Target, large ribosomal subunit protein uL24: MRNRVEQSPSSAGIKKGDQVRVMTGRDRGKTGRVLAVNPAKRTVMVEHANMIKRHTRANPSKNVKGGVLEKEGSMSISNILLLCPACNKGTRLGHKVLPDGTKERICRRCGNTLEK

Starting design, a 94-residue minibinder: SKEEAFDELEDLLELIIDKMKSPEERASAMSDMKDVEEAAEESGSPELIRMTKELVRKIRAAYRKYRNDPEALYRFVKREVREFLPRLKKLKAQ

This is the structural model for those sequences.
């Protein structure tokens, strides 16, 4: 049996609503709440980070007016760290298996739970 | 603060190791070398800046040397970062 049959927590460990810090790229140092997670692509959208302009294409034949919208673009989950609410520092995820067999995310720095 | 910059550099180097495990993320890890140097510069520590530039130079050379051997590249980067981190922590404690 392969050691990796269990899913790596790094791809499924970040959840919508988590507070995170962007560690690389033009948005390095920014913090924000996770708006969306795409586990299959290993991407996230972080509030106020990687802002992109989405251009709505004008099509006069169909009476479609063009416009510009700003929204958060996706970024690799590997470029962010979760902010531990207890430490108020970036942390890598750990896991603790509870007596009932469920897994709980923990902060590797302080050991406190990251579950609400 | 100086302490926060040291901590961020440590965290960033651990993220680089994780990226190097995955062949599809190695190019992204190499593009992050700019962020590694910038994090060191934010510390205001001339010695950390010098140490970090040397580390980045070694990683860039290893990327070229181990182009066709991703496991060798990963082991090299992991070792170099693991040797770097105690020196970073010692400097931070000054």
């Amino acid at each position: 049996m392969r050691n990796r049959v269990e899913q790596s927590p790094s791809s499924a460990g970040i959840k919508k609503g988590d507070q995170v810090r962007v560690m690389t790229g033009r948005d390095r140092g920014k913090t924000g709440r996770v708006l969306a997670v795409n586990p299959a692509k290993r991407t996230v959208m972080v509030e106020h980070a990687n802002m992109i302009k989405r251009h709505t294409r004008a099509n006069p034949s169909k009476n479609v007016k063009g416009g510009v919208l700003e929204k958060e673009g996706s970024m690799s989950i590997s470029n962010i760290l979760l902010l531990c609410p207890a430490c108020n520092k970036g942390t890598r995820l750990g896991h603790k298996v509870l007596p009932d067999g469920t897994k709980e995310r923990i902060c590797r720095r302080c050991g406190n739970t990251l579950e609400k | 603060s100086k302490e926060e910059a040291f901590d961020e550099l440590e965290d960033l180097l651990e993220l680089i190791i994780d990226k190097m495990k995955s062949p599809e993320e190695r190019a992204s890890a190499m593009s992050d070398m700019k962020d590694v140097e910038e994090a060191a510069e934010e510390s205001g520590s001339p010695e950390l800046i010098r140490m970090t530039k040397e580390l980045v130079r070694k990683i860039r050379a290893a990327y070229r040397k181990y182009r066709n051997d991703p496991e060798a590249l990963y082991r090299f980067v992991k070792r170099e970062v693991r040797e770097f981190l105690p020196r970073l922590k010692k400097l931070k404690a000054q």

The target site combines a hydrophobic patch (M23, L81), polar groups (T24, the G25 backbone, S78, N79) and basic side chains (R21, R28, R42, K89, R92, R109). The binder meets it with helices 1 and 2. All structures and binding effects described here come from prediction, and none has been measured. Each design mutates the binder of the baseline, the best design so far.

Q: What do E8R, D11I and L12I do together on helix 1?

A: The design ranks far worse, with no reliable predicted placement on the target. Binder D11 had touched target L81 and formed a salt bridge with R109, while binder E8 and L12 grazed target M23. Removing two acids and adding an arginine probably suits this basic surface poorly, but no single mutation can be blamed.

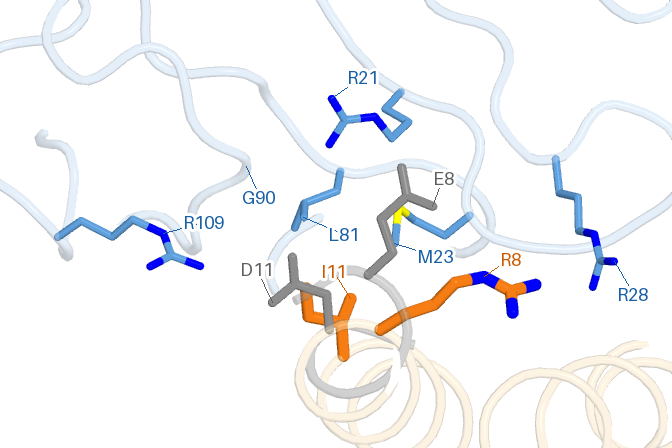
D11I and E8R near target M23, R28, L81 and R109, with old side chains gray, new ones orange and target residues blue. In every panel, a dashed line is a polar contact in that particular model; a bond that most other predictions lack is treated as absent in the text.

Q: How do E25D, D32E and E38K fare on helix 2?

A: They come out far behind in the prediction, and the binding arrangement becomes uncertain. In the baseline, binder E25 pairs with target R42 and hydrogen-bonds to S78, binder D32 rests against target T24, and binder E38 pairs with target R28. Lysine at 38 could repel that arginine, though the three effects are not separated.

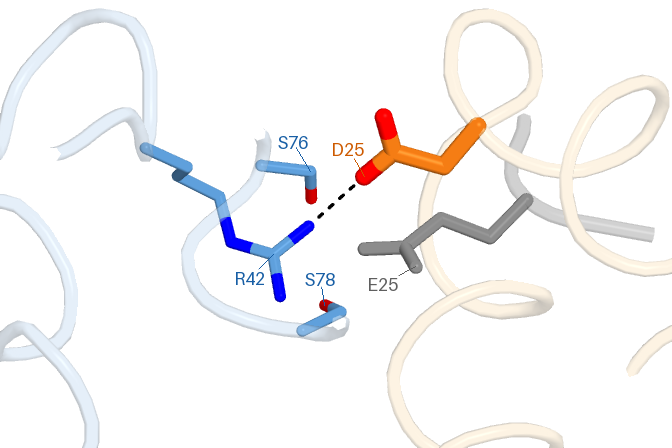
E25D with target R42, S76 and S78.

Q: What about E24S, on helix 2?

A: The ranking is about the same. Neither side chain makes a lasting target contact, so the binder gives up an acid that appears to do little here.

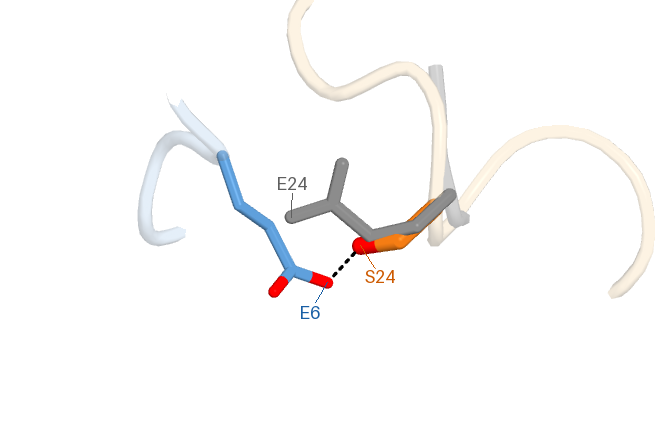
E24S with target E6, the old binder overlaid on the new pose.

Q: What does K21R do on helix 1?

A: Predicted binding is essentially unchanged. The mutation keeps the positive charge, and neither lysine nor arginine engages the target consistently.

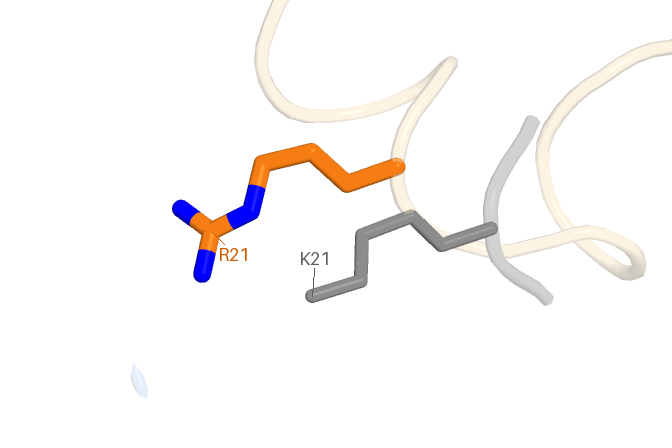
K21R, with no target residue near enough to draw.

Q: How does D7E fare on helix 1?

A: It is predicted to boost binding and becomes the baseline. Both acids form a salt bridge with target K89. Glutamate's extra methylene may make the reach easier, but the contacts alone do not explain the gain.

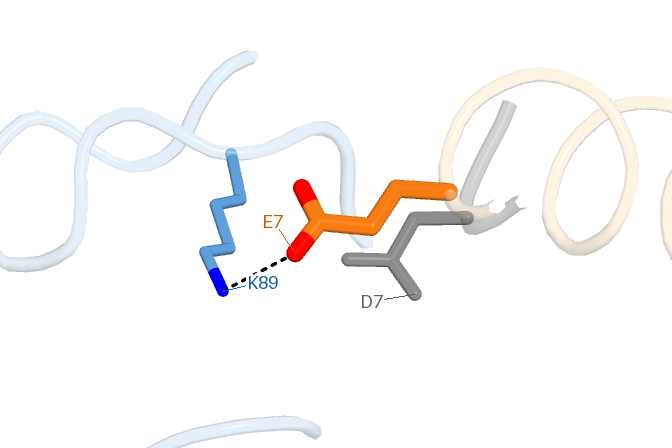
D7E with target K89.

Q: What happens with E42W, on helix 2?

A: The mutation is predicted to destabilize the complex greatly, leaving no trustworthy pose. Binder E42 had formed a salt bridge with target R28. Tryptophan removes that charge and adds bulk, and either could be responsible.

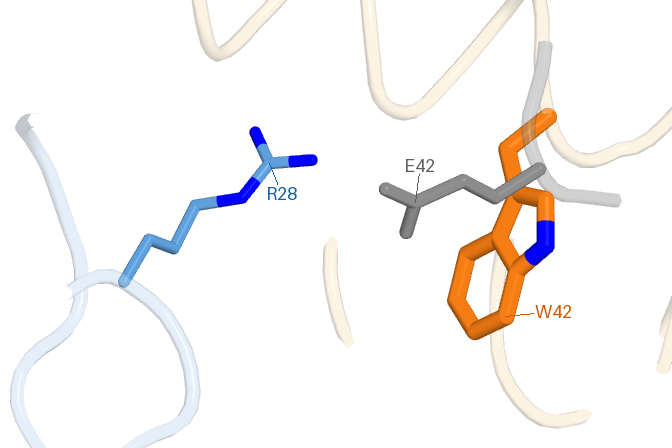
E42W with target R28.

Q: What does A39W do, one turn earlier?

A: It ranks far worse. The binder's alanine only brushes target R28, whereas tryptophan lies against it. Meanwhile binder E8 loses the salt bridge it makes with target R28 in this baseline and pairs with R21 instead. The large ring seems to gain its contact by disturbing the surroundings.

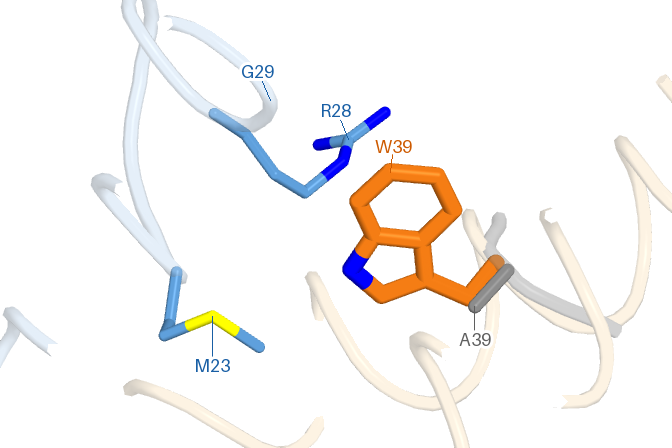
A39W with target M23, R28 and G29.

Q: What about E25M, on helix 2?

A: This design is predicted to bind much more weakly. In this baseline, binder E25 hydrogen-bonds to target S78, which methionine merely grazes. Elsewhere, binder E7 loses its salt bridge with target K89, while binder E8 gains nonpolar contact with target R28. Methionine, a poor hydrogen-bond acceptor, probably cannot stand in for the carboxylate.

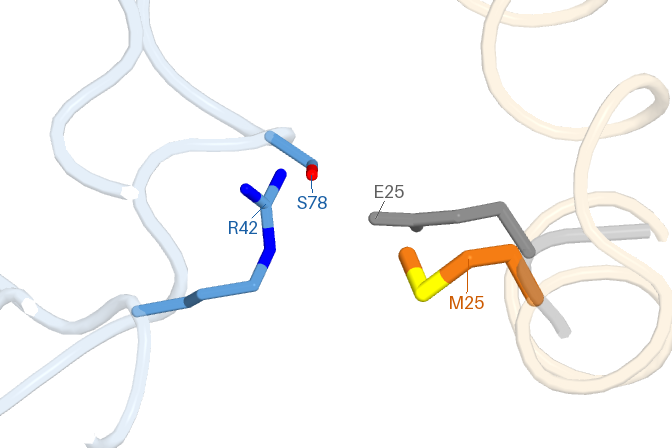
E25M with target R42 and S78.

Q: How does L15F fare on helix 1?

A: It falls far behind in the prediction, and its position on the target is uncertain. Binder L15 sits against target M23 and N79. Phenylalanine is also hydrophobic, but its rigid ring may not fit that space.

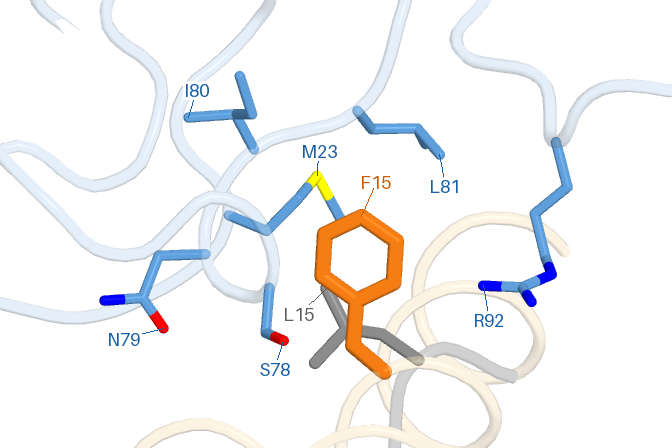
L15F with target M23, N79, L81 and their neighbors.

Q: What does E25L do?

A: It is predicted to diminish binding. Like methionine, leucine trades the hydrogen bond to target S78 for a glancing touch, which suggests that this spot needs a polar partner. The loss is smaller than with methionine.

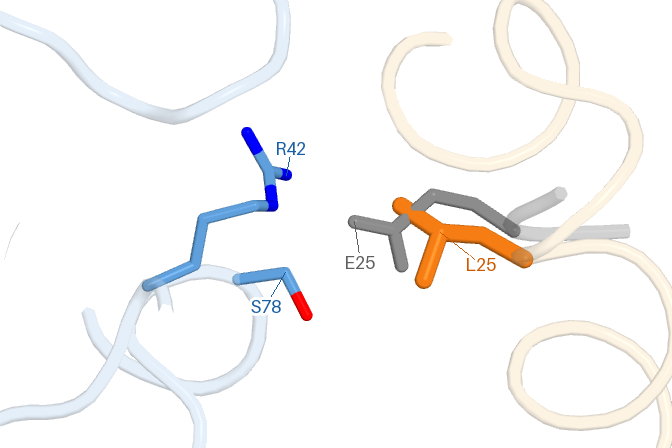
E25L with target R42 and S78.

Q: What happens with A39I, on helix 2?

A: The design comes out ahead in the prediction and is the new baseline, keeping D7E. Isoleucine makes fuller contact with target R28 than alanine does, and binder E25 regains its salt bridge with target R42. Arginine has a hydrocarbon stem that can support nonpolar packing. Since tryptophan also reaches it, the benefit probably depends on moderate size.

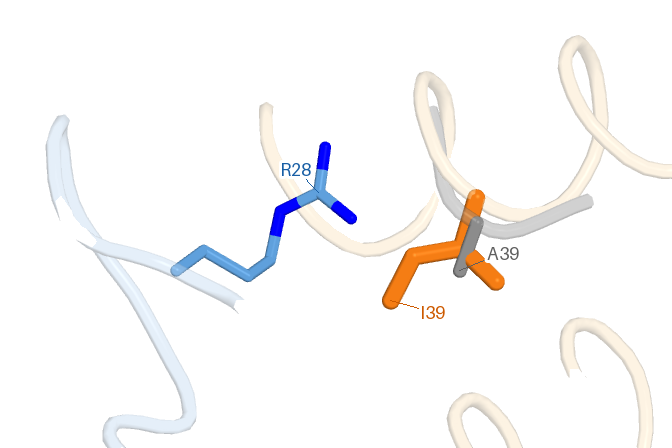
A39I with target R28.

Q: What about E83A, on helix 4?

A: It ranks about level with the baseline and is not kept. Neither residue has a persistent target contact. The salt bridge between binder E25 and target R42 disappears, so that pairing can evidently lapse without a clear predicted cost.

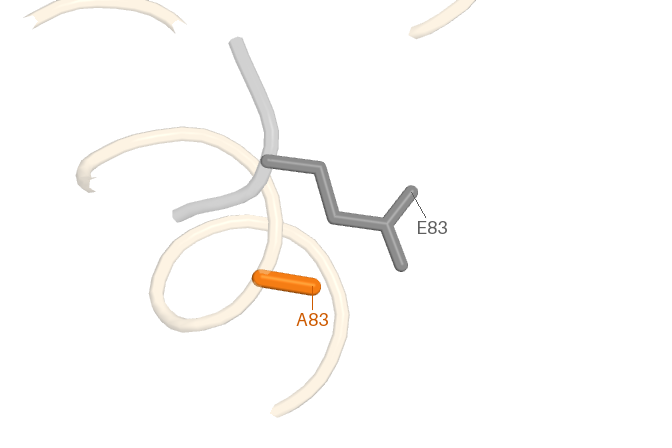
E83A, with no target residue within drawing range.

Q: What does L15V do?

A: It ranks worse. Valine touches target L81 but gives up leucine's contacts with M23 and N79. The shorter side chain probably cannot span the patch, and valine is also less favorable in a helix.

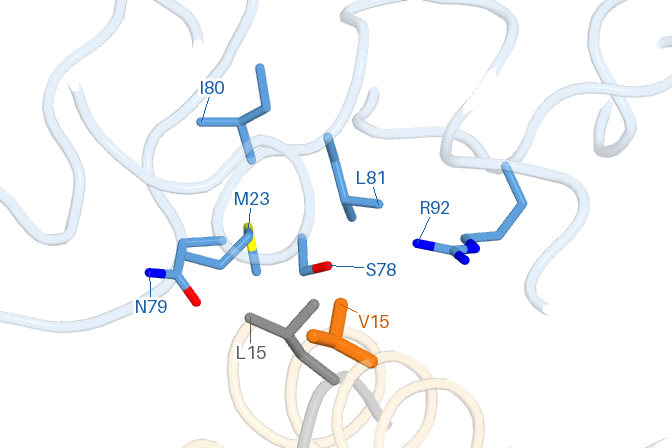
L15V with target M23, N79, L81 and nearby residues.

Q: How does E25D fare on its own?

A: The design is predicted to bind more weakly. Aspartate keeps the salt bridge with target R42 but loses the hydrogen bond to S78, and added contact between binder D18 and target R92 does not compensate. Methionine, leucine and aspartate all lose that hydrogen bond, suggesting that glutamate's length matters along with its carboxylate.

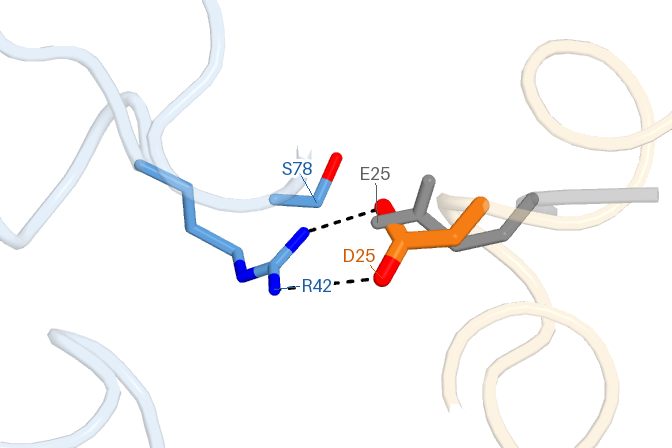
E25D with target R42 and S78.

Q: What do E8M and L15M on helix 1 do together with E71R on helix 4?

A: They are predicted to stabilize the complex, and all three join the baseline. Binder M8 replaces a salt bridge to target R28 with packing against M23, R28 and G29. Binder M15 keeps leucine's contacts with target M23 and N79 and adds L81. Binder position 71 has no regular target contact before or after, and binder D32 loses touch with target T24. Flexible methionines plausibly cover the hydrophobic patch better, but the gain belongs to the set.

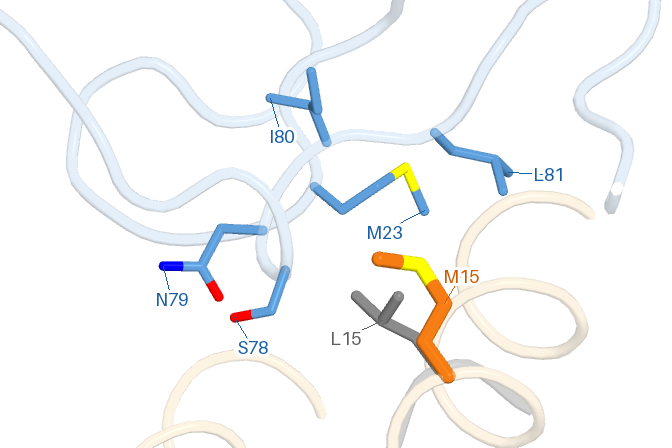
L15M with target M23, S78, N79, I80 and L81.

Q: What happens with M8L, on helix 1?

A: It comes out behind in the prediction. Leucine still meets target M23 and R28 but misses G29. Methionine's longer, unbranched chain appears better able to reach the backbone exposed at that glycine.

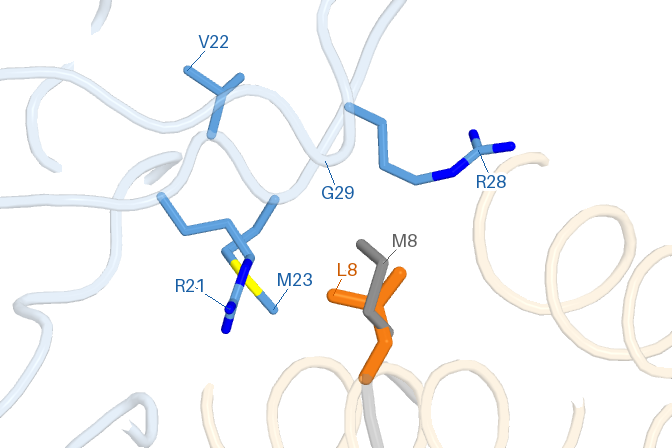
M8L with target R21, V22, M23, R28 and G29.

The best design overall carries D7E, E8M, L15M, A39I and E71R. It ranks far better than the start, and its interface is predicted with confidence.

Final design: SKEEAFEMLEDLLEMIIDKMKSPEERASAMSDMKDVEEIAEESGSPELIRMTKELVRKIRAAYRKYRNDPRALYRFVKREVREFLPRLKKLKAQ

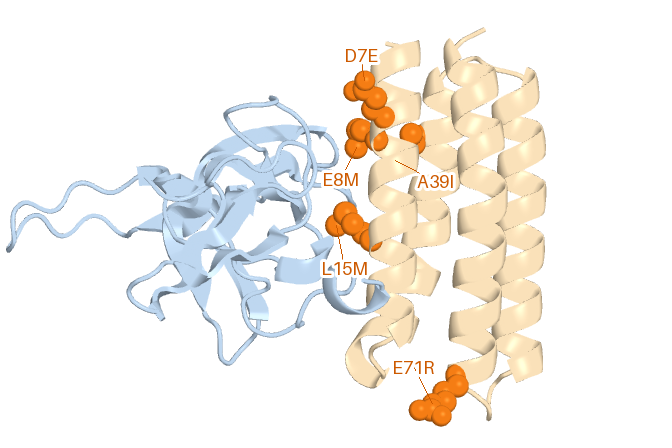
The final complex, with the target pale blue, the binder pale orange and side chains that differ from the start as orange spheres.

For this target, the predictions favor a hydrophobic center bordered by acids. On helix 1, binder M8, L12 and M15 gather around target M23, with M8 extending to G29 and M15 to N79 and L81. Long, flexible side chains appear to suit positions 8 and 15. Binder D11 pairs with target R109, binder E14 and D18 pair with target R92, and binder K19 hydrogen-bonds to target N79. Glutamate is favored over aspartate at binder position 7, although its salt bridge to target K89 is not among the final contacts.

On helix 2, the predictions favor glutamate at 25, where it reaches both target R42 and S78. Target R28 is met by the binder acids D35, E38 and E42 and by a medium-sized hydrophobe, I39. Binder D35 also touches target T24 and hydrogen-bonds to the G25 backbone.

The predictions disfavor the aromatic rings tried at binder positions 15, 39 and 42, valine at 15, leucine in place of methionine at 8, and a shorter or nonpolar side chain at 25. Turning interface acids into bases also looks risky, though that is tried only alongside other mutations. The mutations at 21, 24 and 83, which lack stable target contacts, make little predicted difference.